# Reshaping a nanobody against a LysR family regulator

The target, a LysR family transcriptional regulator from Gammaproteobacteria (possibly a single domain): MKLNELLAFVTVVETGNITLAAERLNRVQSSISHRIRSLESSLDATLLDRKNDGCIPTEQGKILYEYALKMLNLADDCKHNITFQKDAD

The starting nanobody: QVQLQESGGGLVQPGGSLRLSCAASGRTSNALSMSWFRQAPGKEREFVATASFIGGSLFYADSVQGRFTVSRDNAKNTVYLQMNSLKPEDTAVYYCAITVLGGGVSLSFYWGQGTQVTVSS

The site is helical. The target's T11, E14, T15 and R24 form a polar patch beside L7 and L25, while another stretch runs from Y65 to D76. The binder initially meets E14 with CDR1 and CDR2, and that stretch with CDR2, CDR3 and framework residues. Numbering is sequential along each chain.

All structures and binding outcomes here are computed, not measured. Each trial modifies the incumbent, the best design so far.

## Trial 1: F to S at position 109

Carrying S in place of F109, the binder is predicted to bind far worse than the incumbent. This CDR3 ring lies against the target's L72, N73 and D76. The variant has no reliable placement, plausibly because serine is too small to cover that surface.

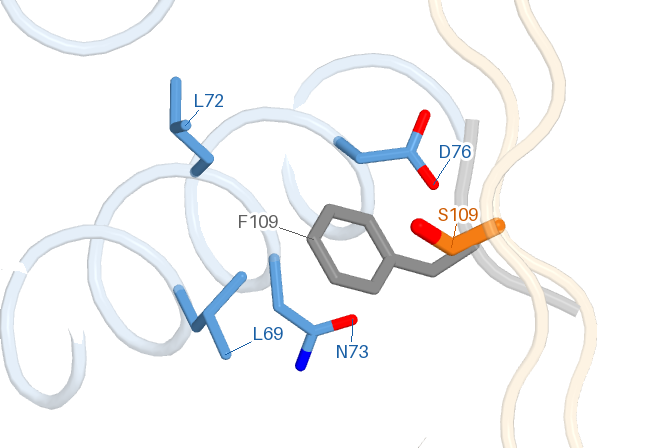
F to S at 109, overlaid on the earlier pose near target L72, N73 and D76, with the old side chain gray, the new orange and the target blue. The close-ups each come from a single predicted structure, whose polar contacts are dashed; some don't hold up in repeat predictions, and the text doesn't count them.

## Trial 2: N to Y at position 30, L to Y at position 32

With tyrosine at both CDR1 positions, the variant is predicted to bind far more weakly. The binder's N30 and L32 only graze the target's polar patch. The new rings may crowd it, but no dependable pose emerges to show this.

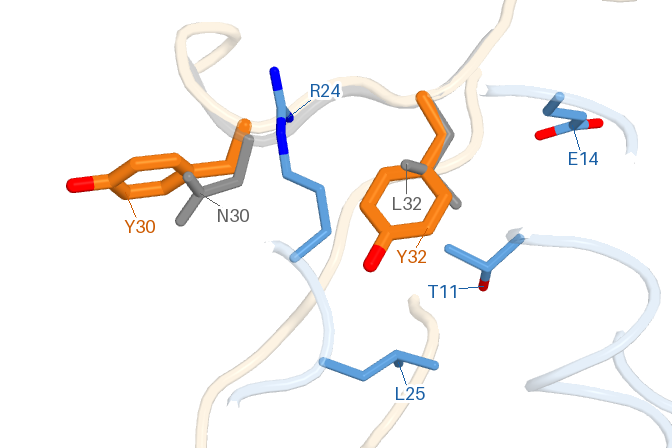
N to Y at 30 and L to Y at 32, overlaid on the earlier pose near target T11, E14, R24 and L25.

## Trial 3: S to L at position 52, G to S at position 55

Consider these CDR2 replacements together: predicted affinity drops sharply. The binder's S52 and G55 both hydrogen-bond to the backbone of target E14. Leucine lacks serine's hydroxyl, and replacing glycine may strain the turn. Either could explain the unresolved pose.

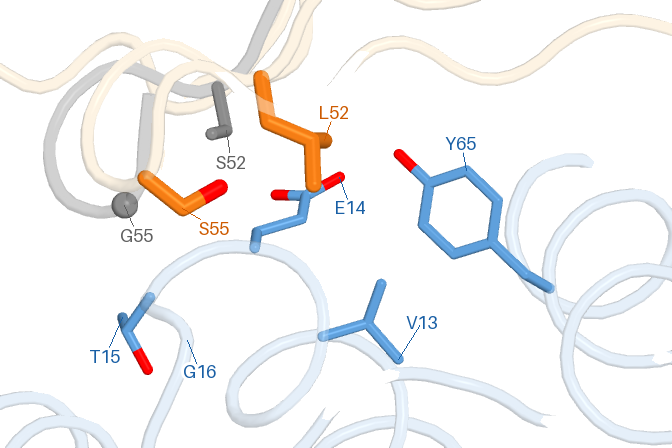
S to L at 52 and G to S at 55, near target V13, E14 and T15.

## Trial 4: L to F at position 32

Carrying F32, the binder is predicted to bind worse than the incumbent. Leucine only brushes the target's T11, E14 and R24, and the variant cannot be placed with confidence. Extra nonpolar bulk seems to offer these polar neighbors little.

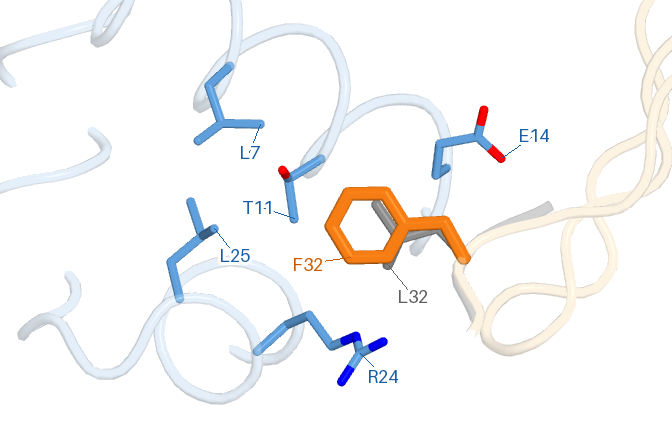
L to F at 32, near target T11, E14 and R24.

## Trial 5: L to R at position 101, S to N at position 108

Against the incumbent, this double CDR3 variant is predicted to bind far more weakly, and its pose is uncertain. The binder's L101 rests on target R24 and L25, while its S108 skims target D76. Arginine beside R24 could be repelled, though the replacements cannot be judged separately.

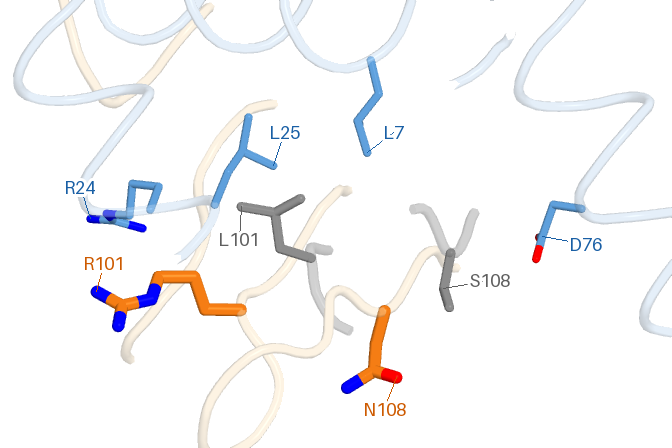
L to R at 101 and S to N at 108, overlaid on the earlier pose near target R24, L25 and D76.

## Trial 6: T to R at position 50, G to L at position 55

Consider R50 and L55 in CDR2: predicted affinity is lowered. The binder's T50 both hydrogen-bonds to and packs against target Y65, and its G55 meets the backbone of target E14. Larger residues may not fit these close approaches, although the model offers no trustworthy pose.

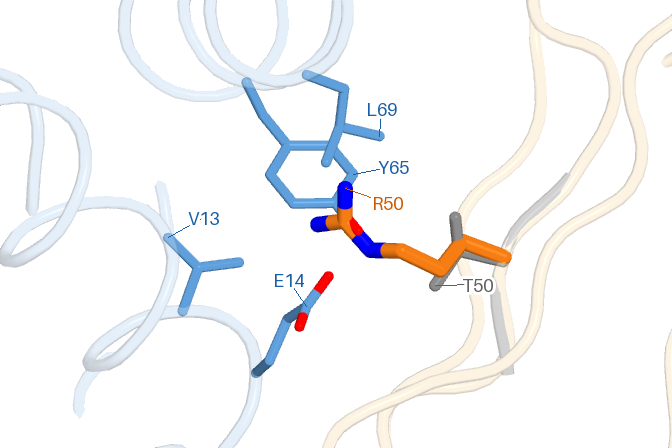
T to R at 50, overlaid on the earlier pose near target E14, Y65 and L69.

## Trial 7: G to P at position 56, G to S at position 102

Carrying P56 in CDR2 and S102 in CDR3, the binder is predicted to bind better and becomes the incumbent. Neither position steadily touches the target, before or after. Elsewhere, binder F37 gains packing on target L69, and binder S57 hydrogen-bonds to the backbone of target V13. Replacing flexible glycines may steady the loops.

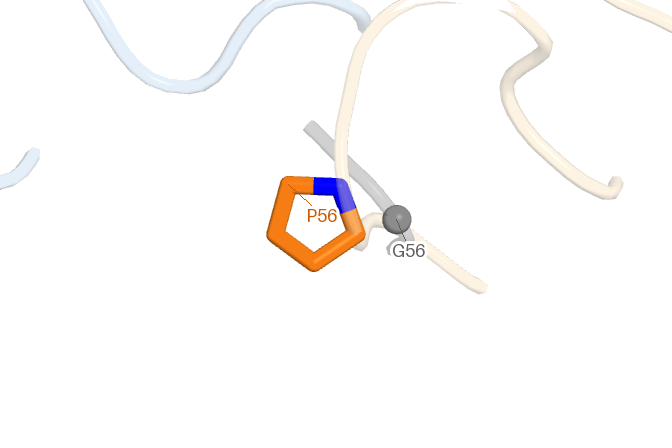
G to P at 56, with no target residue close enough to draw.

## Trial 8: L to W at position 32, S to L at position 57

The W32 and L57 variant is predicted to bind more tightly, so both replacements carry forward. Where leucine made glancing contact, tryptophan covers the target's T11, R24 and L25 and hydrogen-bonds to T11, which phenylalanine's ring cannot do. Binder L57 trades a hydrogen bond for packing on target V13, E14 and Y65, while binder F59 shifts toward target K62 and E66. Either replacement could drive the gain.

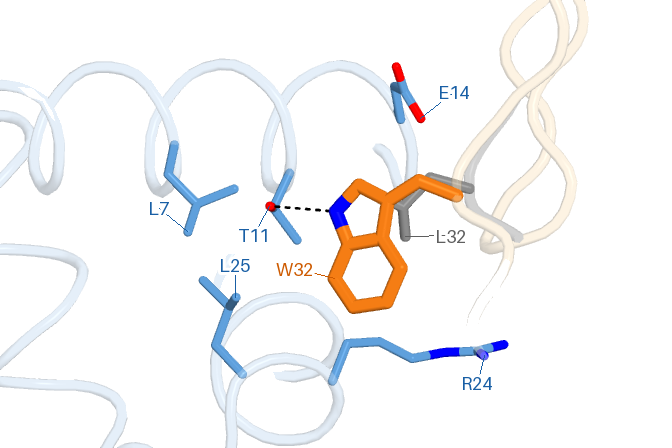
L to W at 32, near target T11, R24 and L25.

## Trial 9: L to K at position 107, S to N at position 108

Consider K107 and N108 in CDR3: predicted affinity falls steeply. Lysine keeps leucine's packing on target L7, reaches V10 and forms a salt bridge with E14, while asparagine remains peripheral. However, binder W32 loses its hydrogen bond to target T11, and binder F37 and P56 lose packing. The salt bridge may not repay burying a charge and disturbing other contacts.

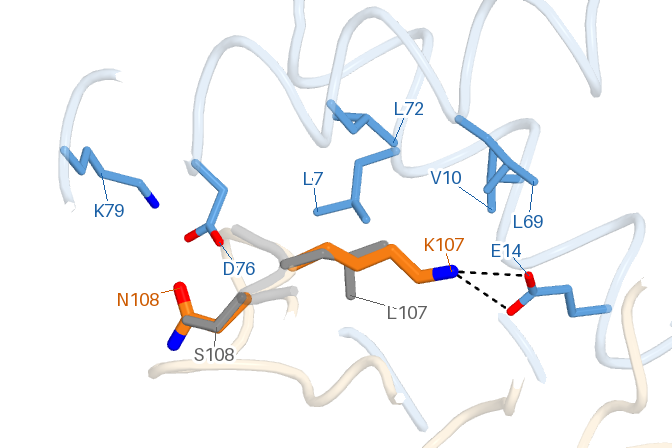
L to K at 107 and S to N at 108, near target L7, V10, E14 and D76.

## Trial 10: F to V at position 59, S to T at position 106

Carrying V59 and T106, the binder is predicted to bind far worse than the incumbent. In CDR2, phenylalanine spans the target's K62, Y65 and E66, whereas valine reaches only Y65. Binder position 106 stays marginal, and W32 again loses its bond to target T11. The missing ring is the likelier cause, though it is not tested alone.

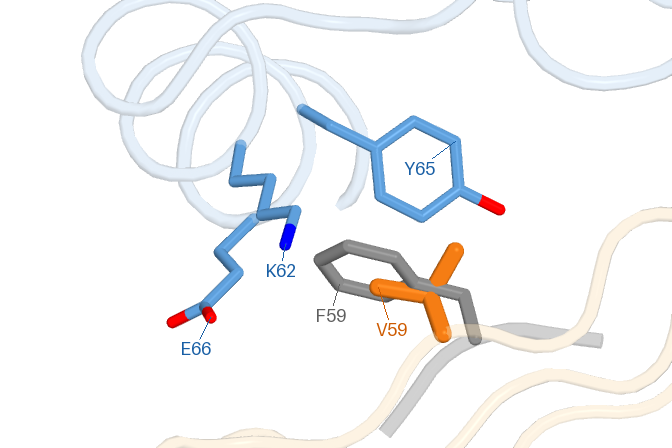
F to V at 59, near target K62, Y65 and E66.

## Trial 11: F to H at position 109

The H109 variant is predicted to bind far more weakly than the incumbent. Histidine retains packing on target L72 and N73 and the backbone hydrogen bond to D76, but no longer packs on D76. Binder W32 and P56 also lose contacts. Together with the serine result, this suggests a need for a large nonpolar side chain.

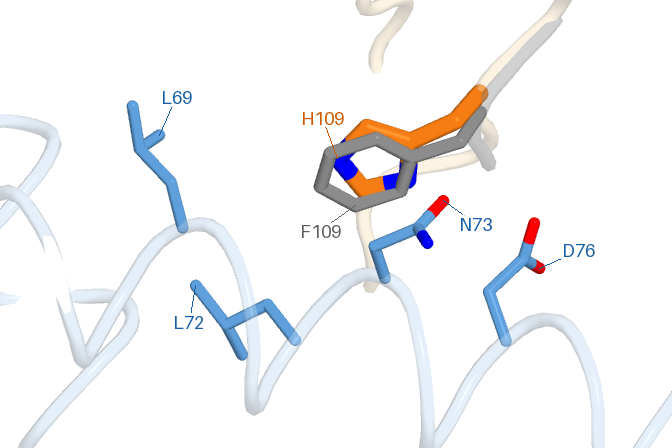
F to H at 109, near target L72, N73 and D76.

## Trial 12: W to L at position 32, I to E at position 54

Consider L32 with E54: predicted affinity is lowered. Leucine gives up tryptophan's packing and its hydrogen bond to target T11. Glutamate in CDR2 forms a salt bridge with target R24 but loses isoleucine's packing on E14 and T15. Binder D62 also approaches the like-charged target E59. These costs appear to outweigh the new ion pair.

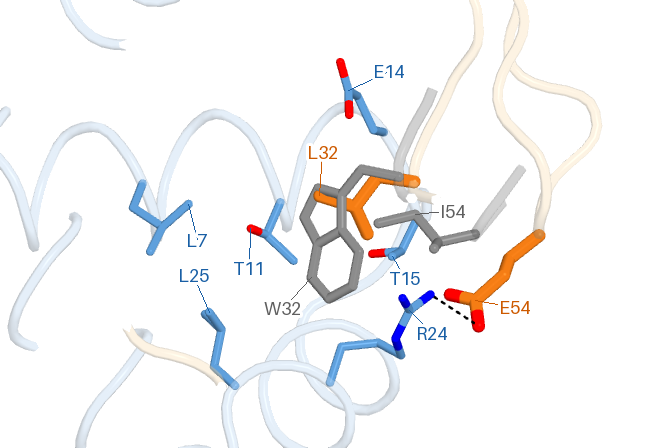
W to L at 32 and I to E at 54, near target T11, E14, T15 and R24.

## Trial 13: W to Q at position 32

Carrying Q32, the binder is predicted to bind better and takes over as the incumbent. Tryptophan hydrogen-bonds only to target T11, whereas glutamine also bonds to E14 and R24. Its amide can both donate and accept, which probably suits this mixed patch. The backbones of binder N30 and G55 also gain hydrogen bonds, to target R24 and E14 respectively.

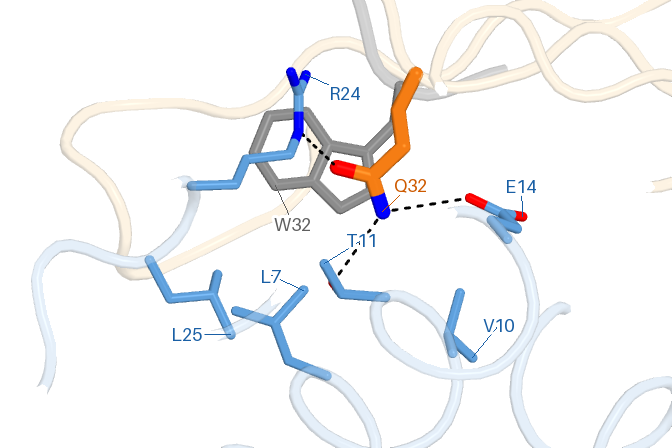
W to Q at 32, near target T11, E14 and R24.

## Trial 14: Q to L at position 32

With leucine restored, the variant is predicted to bind far more weakly. It merely brushes the target's T11 and E14, losing all of glutamine's hydrogen bonds, and binder N30 releases target R24. Since the side chains are similar in size, polarity is the likely difference.

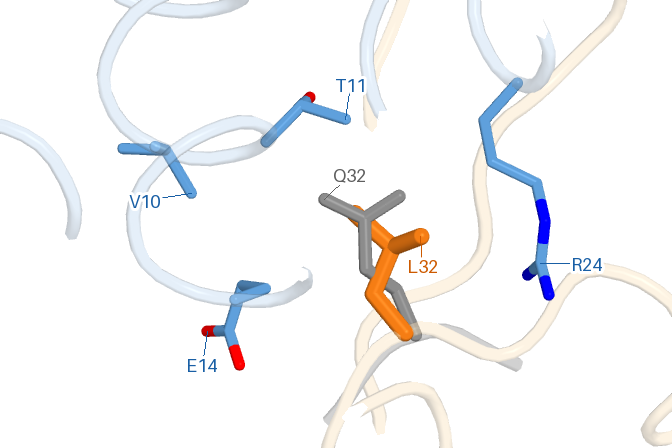
Q to L at 32, near target T11, E14 and R24.

## Trial 15: G to S at position 104, V to L at position 105

Consider S104 and L105 in CDR3: predicted affinity is essentially unchanged, and the incumbent stays. Binder position 104 loses its faint contacts with target L7, R24 and L25, while 105 still grazes L7. This stretch seems to contribute little.

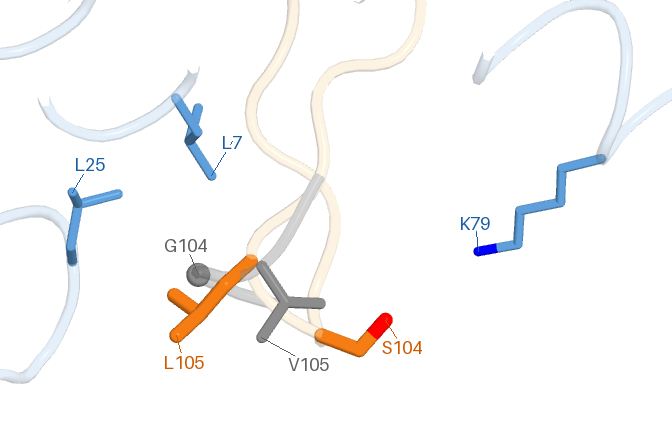
G to S at 104 and V to L at 105, with the old binder overlaid on the new pose near target L7, L25 and K79.

## Trial 16: Q to V at position 32

Carrying V32, the binder is predicted to bind far worse than the incumbent. Valine packs on target E14 but cannot replace the amide's hydrogen bonds. Binder N30, I54 and G55 lose contacts too, suggesting that glutamine helps seat both CDR1 and CDR2.

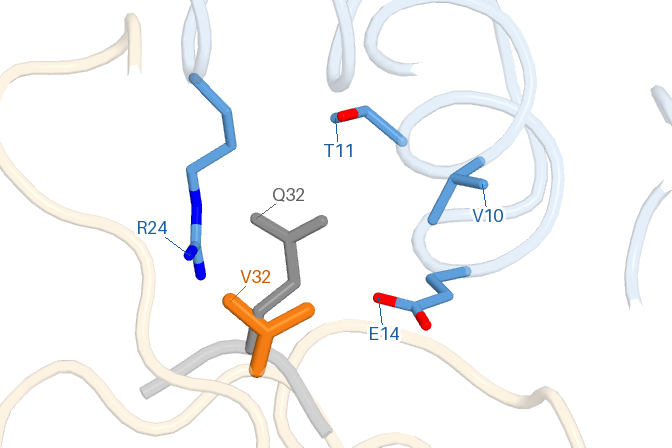
Q to V at 32, near target T11, E14 and R24.

## What this target wants

The best design comes from trial 13 and carries Q32, P56, L57 and S102. It has a confidently modelled interface and is predicted to bind far better than the start.

Its sequence: QVQLQESGGGLVQPGGSLRLSCAASGRTSNAQSMSWFRQAPGKEREFVATASFIGPLLFYADSVQGRFTVSRDNAKNTVYLQMNSLKPEDTAVYYCAITVLSGGVSLSFYWGQGTQVTVSS

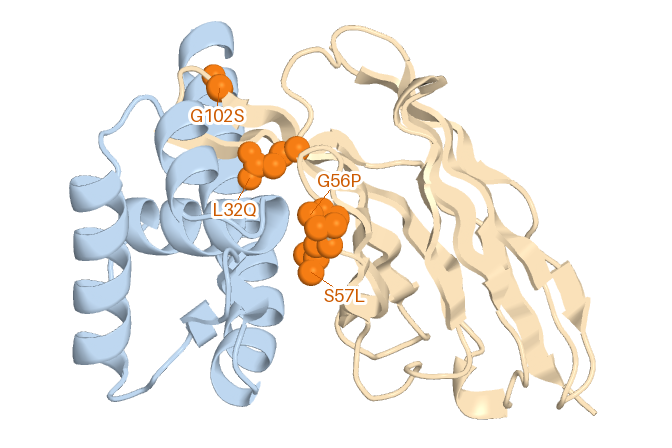
The final complex, with the target pale blue, the binder pale orange and changed side chains as orange spheres.

At binder position 32, the predictions favor glutamine, which hydrogen-bonds to the target's T11, E14 and R24, over tryptophan, leucine or valine. Binder S33, S52 and G55 add hydrogen bonds to target E14.

Around that polar center, they favor nonpolar binder side chains: F109 on target L72, N73 and D76, F59 on Y65 and its neighbors, I54 on T15 and R24, L57 on V13, and L101 and L107 near L7. Binder T50 and framework F37, F47 and W111 complete the contact with target Y65, L69 and N73. Apart from F109, these preferences rest on paired replacements or modelled contacts alone, as does the case for P56 and S102.

The predictions argue against shrinking the binder's phenylalanines at 59 and 109, enlarging positions 50, 52 and 55, or putting charges at 54, 101 and 107, even where a salt bridge can form.